The target was a WXG100 family type VII secretion target from Streptomyces, with the sequence: MSLTTLVEAQSELEALATDLDRELKTLDGVVKGLAEKWKGETKGAFETTYTEWRKASTELHRALRALHKAAGTAHGNYSSAKTANRTMWGGR

The starting design was a 91-residue minibinder, with the sequence: MTYLEKLKVIYSELLNDIEKAAELDAAHEALKAITRKMIKEADEDGDMEFKEELSYFLSLLMKHQREFQKAGRELKSLAEKVLAEIEKEEN

Predicted complex (target, then binder):
Amino acid sequence: MSLTTLVEAQSELEALATDLDRELKTLDGVVKGLAEKWKGETKGAFETTYTEWRKASTELHRALRALHKAAGTAHGNYSSAKTANRTMWGGR
Amino acid sequence: MTYLEKLKVIYSELLNDIEKAAELDAAHEALKAITRKMIKEADEDGDMEFKEELSYFLSLLMKHQREFQKAGRELKSLAEKVLAEIEKEEN
């Protein structure tokens, strides 16, 4: 597997993370509507559980973006290091 | 960084992402469980409108979980490929 193939794969994961972020916003809206109508004794347990789930979703989304950054930085650093070496040697 | 060093950084991040995906899946199961309990309570109370709203929410949760599970499988597949490349470069 090449670095180019890796970058393409993680770009697809980044697009997926963006779609999932939009779906999270939809879920937040639905939960808000449910909370306004809630009369049961389980409201507190649900709100706590949803908060933990929302946090886990946000952490995964951040992790996917960090992977995108790591792959892009590694690719760019490699290219920049090659260019810097050629300039240093060639520009003597 | 060398090519091998870049692969190892990416592999470490992939392992972290896989762990976060597993944590999210467990959180999905917990949220589905409490939502199903609420649906049962709404049904027992005869609150069919609230039951239907909860059922819609559950369907969105299941769709969301399925998509994250797909992401988790893709992360695992990619991690296997990166690990194989690391082993190839070390040998």

The site lay mostly on the target's helices, where a leucine-rich surface adjoined the aromatic residues Trp38, Phe46, Tyr50 and Trp53. Both binder helices ran along it, also meeting charged target residues such as Glu23, Lys37 and Glu59. All structures and binding effects were computed estimates, and confirming them would take experiments. Each variant was built on the running best, initially the starting design, and mutations were carried forward only where stated.

By the calculation, Phe57Tyr appeared to compromise binding severely. Phe57, on binder helix 2, had nestled among target Leu27, Val30, Val31, Leu34, Phe46 and Tyr50, and the variant could not be placed reliably on the target. A hydroxyl group is probably costly to bury in so nonpolar a pocket.

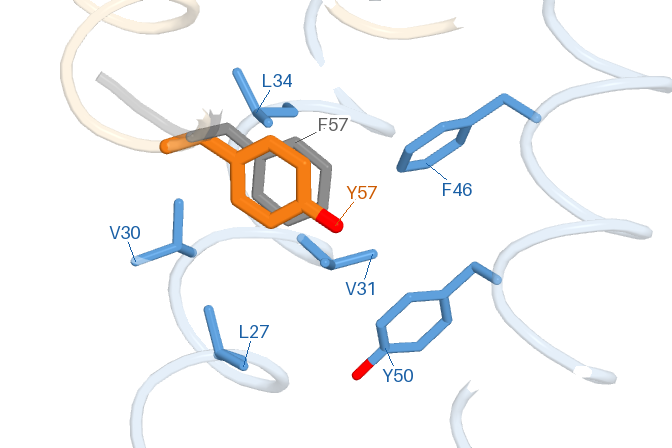
Phe57Tyr is shown with target Leu27, Val30, Val31, Leu34, Phe46 and Tyr50, with the old side chain in gray, the new one in orange and target residues in blue. Throughout, dashed lines are the polar contacts of just the one model drawn; only those that persist from model to model count as bonds in the text.

For Ile34Trp + Glu85Trp, the predicted consequence was weaker binding. On helix 1, Ile34 had rested against target Ala45, Phe46 and Thr49, whereas tryptophan reached only Thr42. On helix 2, Trp85 traded a hydrogen bond to the target Met1 backbone for contact with target Met1, Ser2, Leu3 and Leu6. Either loss could have outweighed the added surface.

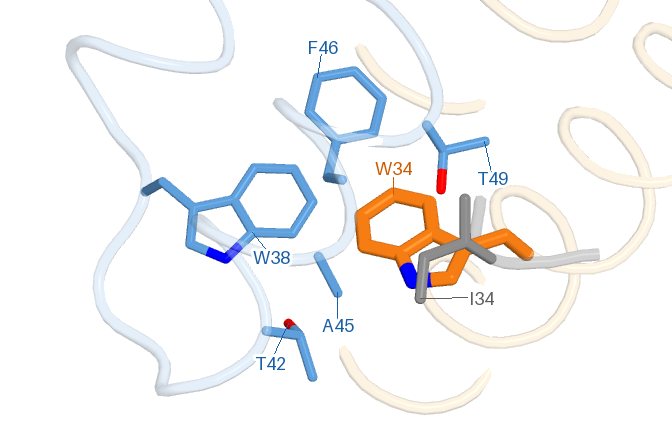
Ile34Trp is shown with target Trp38, Thr42, Ala45, Phe46 and Thr49.

For Lys81Val + Val82Met, the computed verdict was unfavorable. Near the end of helix 2, position 81 still touched target Met1, while position 82 shifted from target Met1 to Leu6. Binder Asp17, Lys20 and Ala21 also lost contacts around target Leu60 and Ala63, suggesting that the pair disturbed the seating of helix 1.

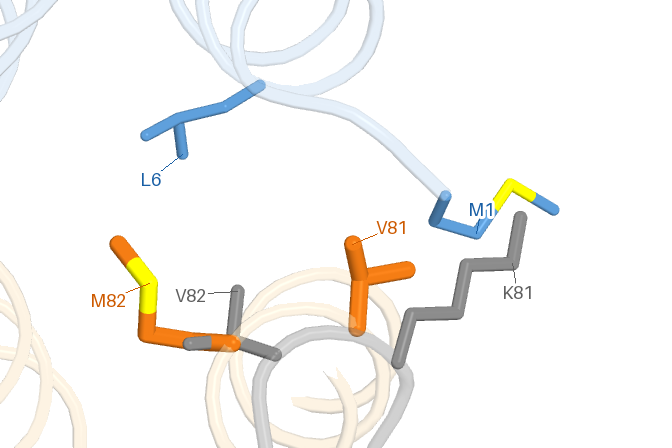
Lys81Val + Val82Met is shown with target Met1 and Leu6.

Met62Lys on the binder lowered predicted binding relative to the running best. Neither side chain at this helix 2 position touched the target consistently. Binder Lys6 lost its contact with target Asn77, but binder Glu67 also moved away from the like charge of target Glu23, so the contacts offered no clear explanation.

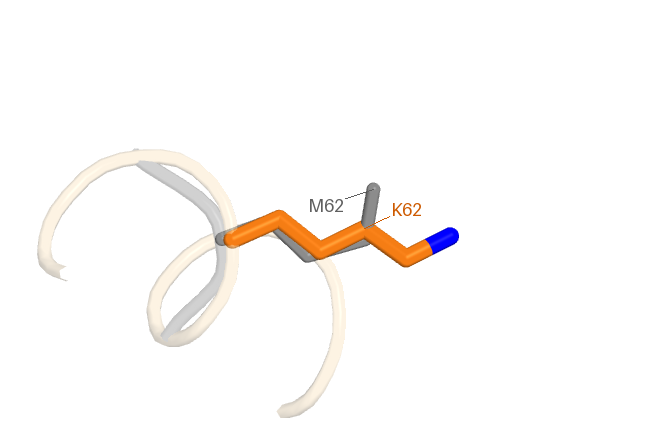
Met62Lys is shown, with no target residue near enough to draw.

The binder bearing Glu53Asp was predicted to hold the target about as well as the running best. The shorter acid on helix 2 kept the salt bridge to target Lys37, though it no longer lay against that side chain, and binder Asp47 gained a salt bridge to target Lys39. Charge seemed to matter more here than length.

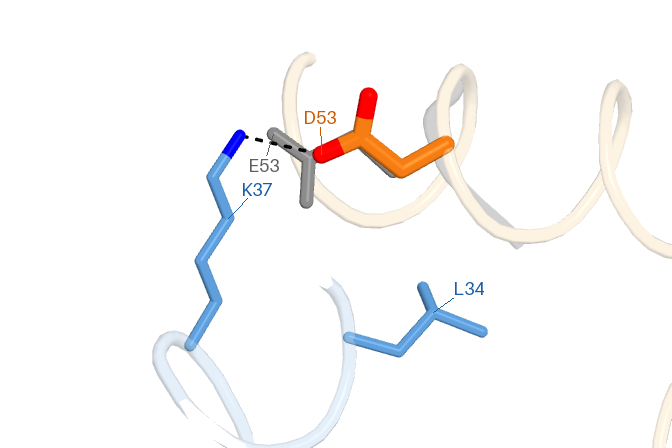
Glu53Asp is shown with target Leu34 and Lys37.

In the model, Leu61Arg appeared to impair binding greatly. Leu61, on helix 2, had leaned on target Trp53, and the arginine variant gave no dependable bound structure. A long, charged side chain was probably hard to accommodate in this hydrophobic part of the interface.

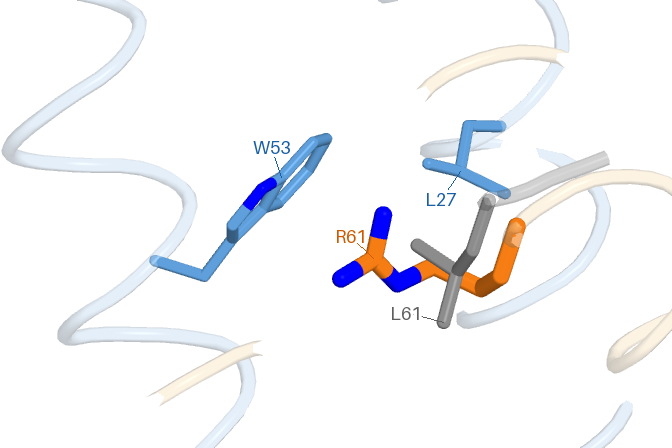
Leu61Arg is shown with target Leu27 and Trp53.

With Lys6Met + Lys63Ile, predicted binding held roughly steady. Met6, on helix 1, kept the contacts with target Ala74 and Asn77 and added Tyr78, while Ile63, on helix 2, gave up a salt bridge to target Glu23. The effects may have cancelled, or both may have been small.

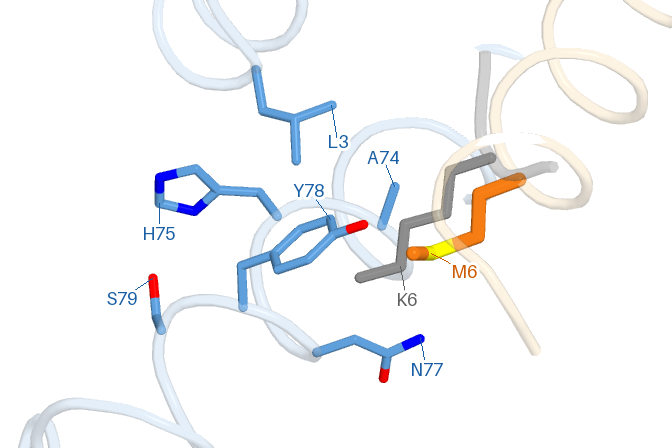
Lys6Met is shown with target residues including Ala74, Asn77 and Tyr78.

The modelled verdict on Glu53Trp was strongly unfavorable. The mutation removed the acid that paired with target Lys37, and no trustworthy complex emerged. Since aspartate had been tolerated, the lost charge, the bulky ring or both were plausible causes.

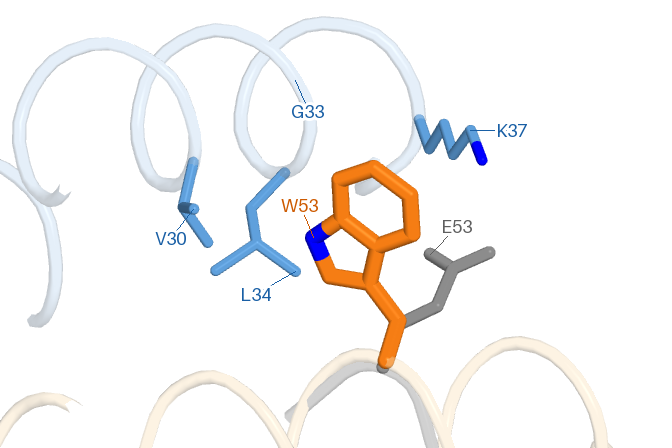
Glu53Trp is shown with target Val30, Gly33, Leu34 and Lys37.

Met1Leu on the binder left computed binding about level with the running best. This terminal loop residue had no persistent contact with the target in either form. Elsewhere, binder Asp47 gained a salt bridge to target Lys39 and some packing against target Leu20 and Leu60 disappeared, with little net effect.

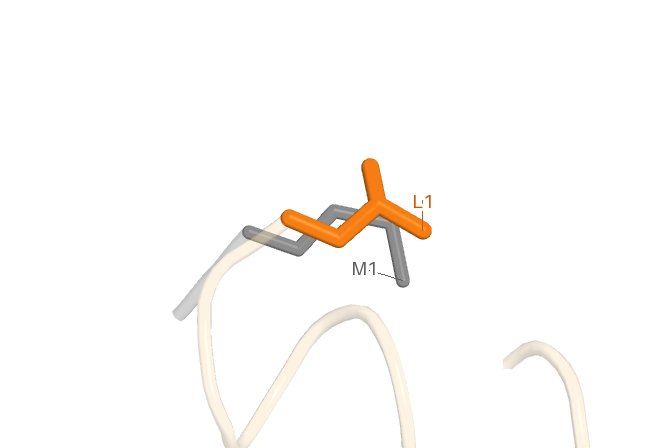
Met1Leu is shown with the old binder laid onto the new pose and no target residue near enough to draw.

The binder bearing Ala71Val + Glu74Ile was predicted to grip the target far better than the running best. On helix 2, Ala71 had only grazed target Leu13 and Leu16, whereas valine pressed against both and reached target Leu64. Ile74 kept the contact with target Leu13 and added Glu12, and binder Lys70 came to rest on target Leu16, although a few contacts elsewhere lapsed. Valine plausibly filled a hydrophobic gap while isoleucine removed an acid near target Glu12, but their contributions were not separated. Both mutations were carried forward.

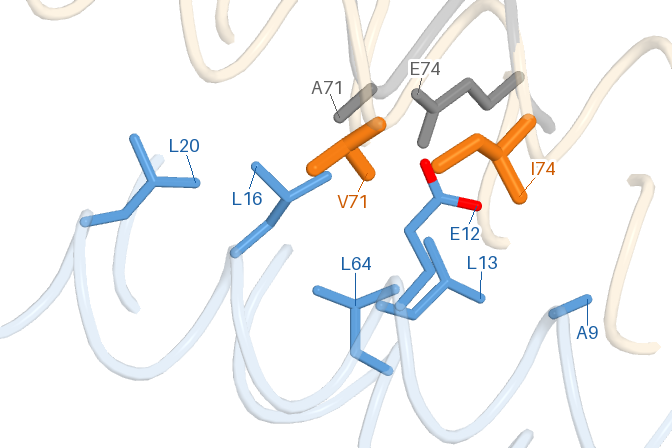
Ala71Val + Glu74Ile is shown with target residues including Glu12, Leu13, Leu16 and Leu64.

By the calculation, Glu85Asp appeared neutral for binding against this new running best. Aspartate preserved the hydrogen bond to the target Met1 backbone and also lay against that residue, so either acid seemed adequate at the end of helix 2.

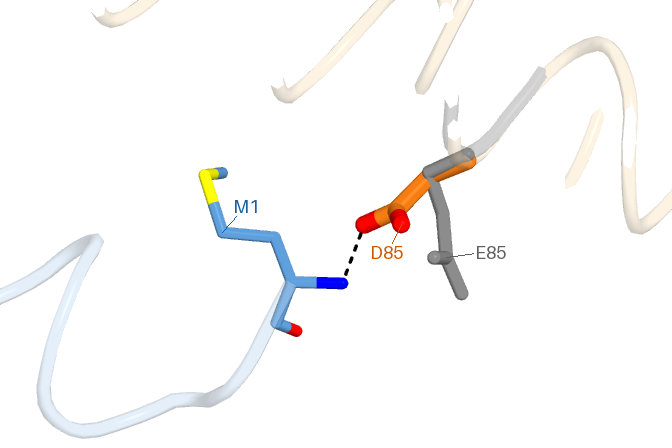
Glu85Asp is shown with target Met1.

The predicted consequence of Phe57Asn was much weaker binding. No reliable bound arrangement was obtained. Small, polar asparagine presumably could not replace the ring in the pocket lined by target Leu27, Val31, Phe46 and their neighbors. Together with the tyrosine result, this suggested a need for both bulk and nonpolar character.

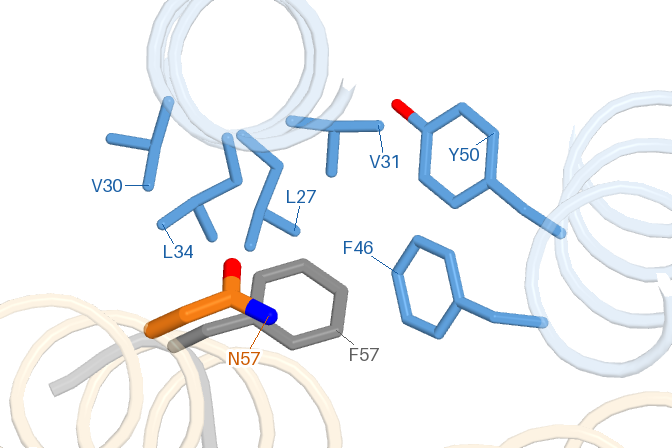
Phe57Asn is shown with target Leu27, Val30, Val31, Leu34, Phe46 and Tyr50.

For Leu31His + Ile34Gln, the computed verdict was markedly unfavorable. On helix 1, His31 met the same target residues as leucine had, namely Phe46, Thr49, Tyr50 and Trp53. Gln34 kept target Phe46 but exchanged Thr49 for Ala45, and binder Leu24 lost touch with target Trp53. With so much contact preserved, the likely cost was burying polar groups against an aromatic surface, though neither mutation was tested alone.

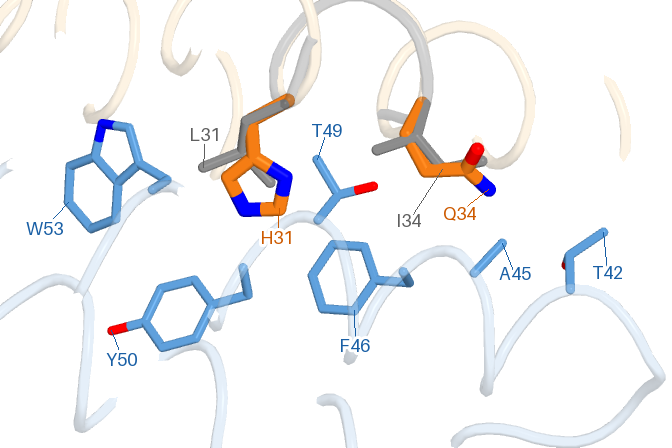
Leu31His + Ile34Gln is shown with target residues including Ala45, Phe46, Thr49, Tyr50 and Trp53.

Glu41Lys + Leu75Phe on the binder sent predicted binding far below the running best. On helix 1, position 41 lost a marginal contact with target Thr42. On helix 2, Phe75 extended beyond target Leu64 to Leu60 and Leu67, but binder Glu13 parted from target Ala66 and Leu67, and binder Ile10 from target Ala70. The ring may have wedged helix 1 away, although the charge reversal could also have contributed.

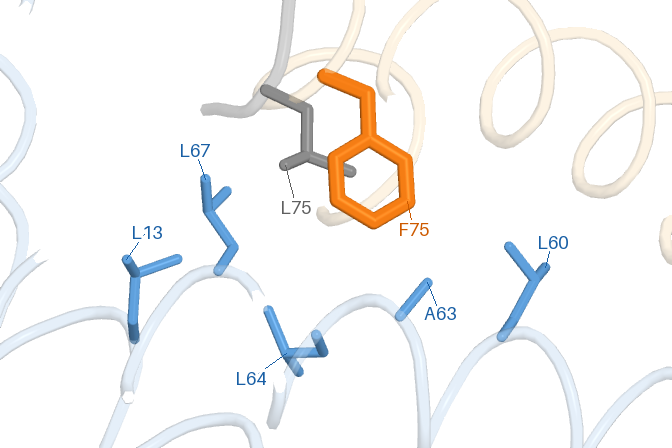
Leu75Phe is shown with target Leu13, Leu60, Ala63, Leu64 and Leu67.

The binder bearing Lys70Ile was expected to hold the target less well than the running best. Either side chain at this helix 2 position lay against target Leu16. Binder Glu49 and Phe50 gained interactions with target Lys37, while binder Lys20 lost target Ala63. These changes did not readily account for the decline.

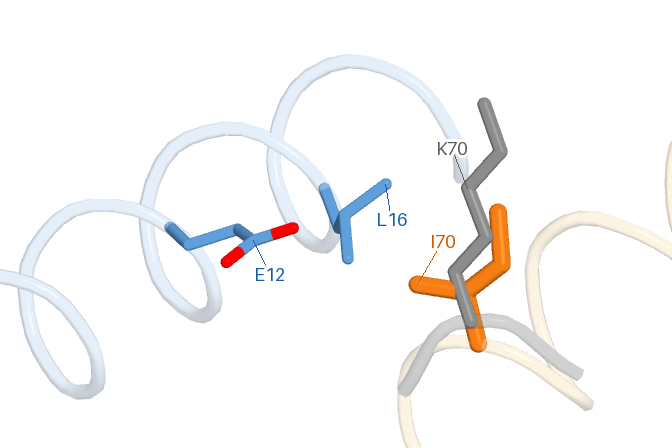
Lys70Ile is shown with target Glu12 and Leu16.

In the model, Leu24Ser + Glu53Lys appeared to weaken binding sharply. Leu24, on helix 1, had covered target Trp53, Ala56, Ser57 and Leu60, whereas serine merely brushed Ala56. Binder Lys53 lost the salt bridge to target Lys37 and only skimmed target Val30 and Leu34. Contacts also shifted near the start of helix 1. Lost hydrophobic packing and lost charge pairing may both have mattered.

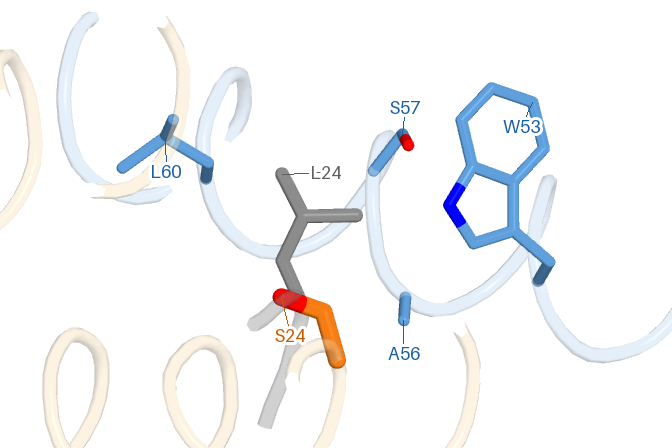
Leu24Ser is shown with target Trp53, Ala56, Ser57 and Leu60.

With Asp17Ala, predicted binding improved. Asp17, on helix 1, had sat against target Ala63, and alanine made only light contact with target Leu60, Ala63 and Leu64. However, binder Lys20, Ile34 and Leu75 gained contacts with target Glu59, Ala45 and Leu13, respectively. Removing a carboxylate from nonpolar surroundings probably spared the cost of stripping away its water and let the helices settle. The mutation was carried forward.

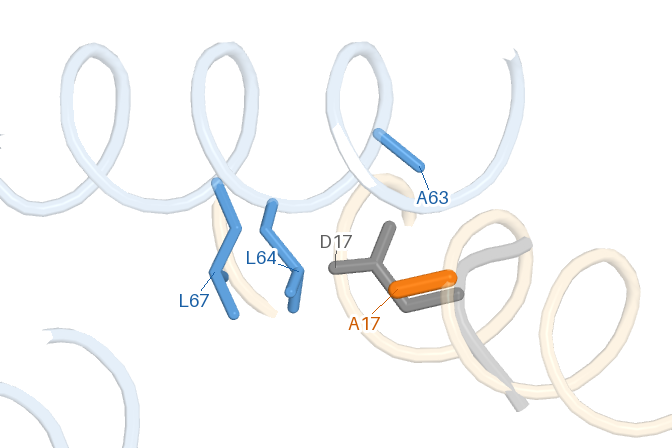
Asp17Ala is shown with target Ala63, Leu64 and Leu67.

The modelled verdict on Phe57Tyr + His64Asn was unfavorable. Here tyrosine did occupy the phenylalanine's pocket, but without the contact with target Tyr50. Further along helix 2, Asn64 retained the histidine's hydrogen bond to target Glu23 and its contact with Leu27, yet no longer reached target Leu20 or Trp53. Reduced packing at either position could explain the result. Because the background had also changed, the milder decline than with Phe57Tyr alone could not be credited to Asn64.

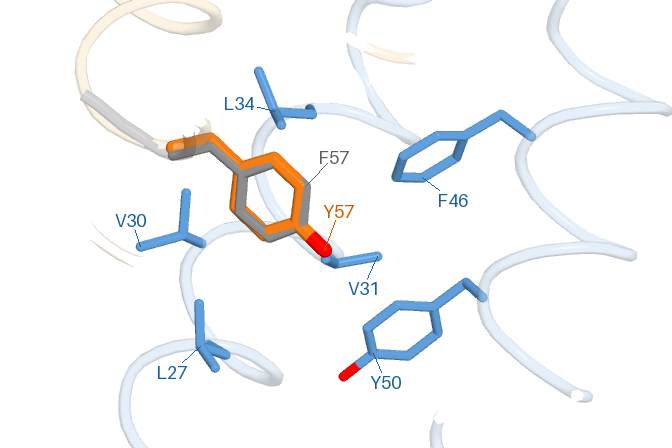
Phe57Tyr is shown with target Leu27, Val30, Val31, Leu34, Phe46 and Tyr50.

Thr35Phe on the binder reduced computed binding relative to the running best. Thr35, on helix 1, had scarcely reached target Phe46, and the new ring engaged both target Leu34 and Phe46. Among other shifts, however, binder Phe57 lost target Phe46 and binder Leu24 lost target Trp53. The added bulk may have crowded a region that was already well filled.

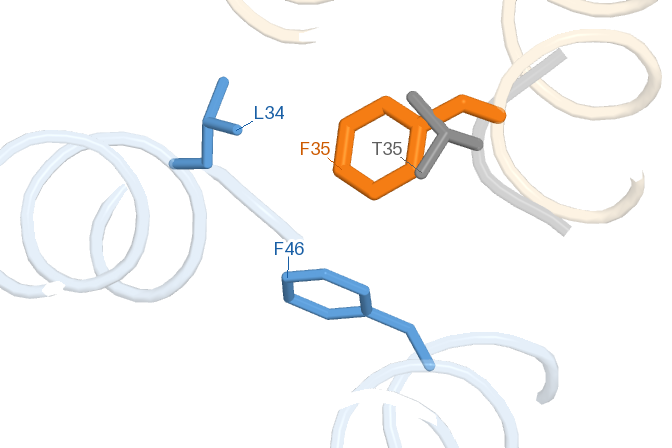
Thr35Phe is shown with target Leu34 and Phe46.

The best design overall carried Asp17Ala + Ala71Val + Glu74Ile and was predicted to bind far better than the starting design, with a confidently modelled interface. Its sequence was: MTYLEKLKVIYSELLNAIEKAAELDAAHEALKAITRKMIKEADEDGDMEFKEELSYFLSLLMKHQREFQKVGRILKSLAEKVLAEIEKEEN

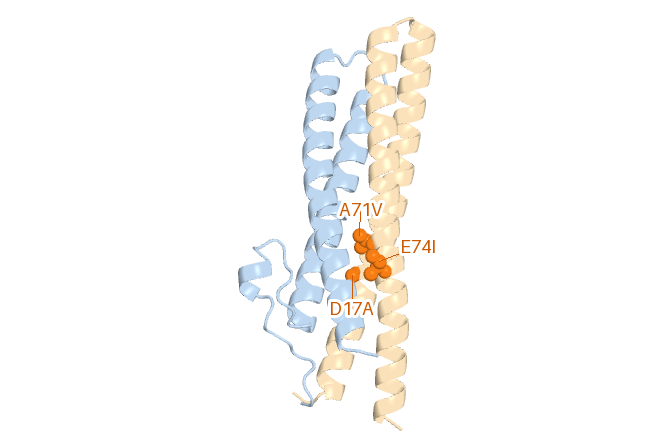
The final complex is shown with the target in pale blue, the binder in pale orange and the side chains that differ from the start as orange spheres.

Taken together, the predictions favored a continuous nonpolar binder face with side chains sized to the available space. Binder Phe57 filled the pocket around target Val31 and Phe46, with Leu61 nearby, while binder Leu24, Leu31 and Ile34 covered the target stretch from Ala45 to Leu60, and binder His64 combined packing with a hydrogen bond. Support for positions 24, 31, 34 and 64 came only from paired mutations. Facing target Leu13 and Leu16, the predictions preferred the branched hydrophobic pair Val71 and Ile74, and facing target Ala63 they preferred a small, uncharged residue at binder position 17. Either acid served at binder position 53, opposite target Lys37, and at position 85, beside the target Met1 backbone. The predictions argued against polar or charged groups in the hydrophobic center and against giving up the acid at position 53. They also disfavored the variants with large rings at binder positions 34, 35 or 75, in which new contacts came at the expense of existing ones.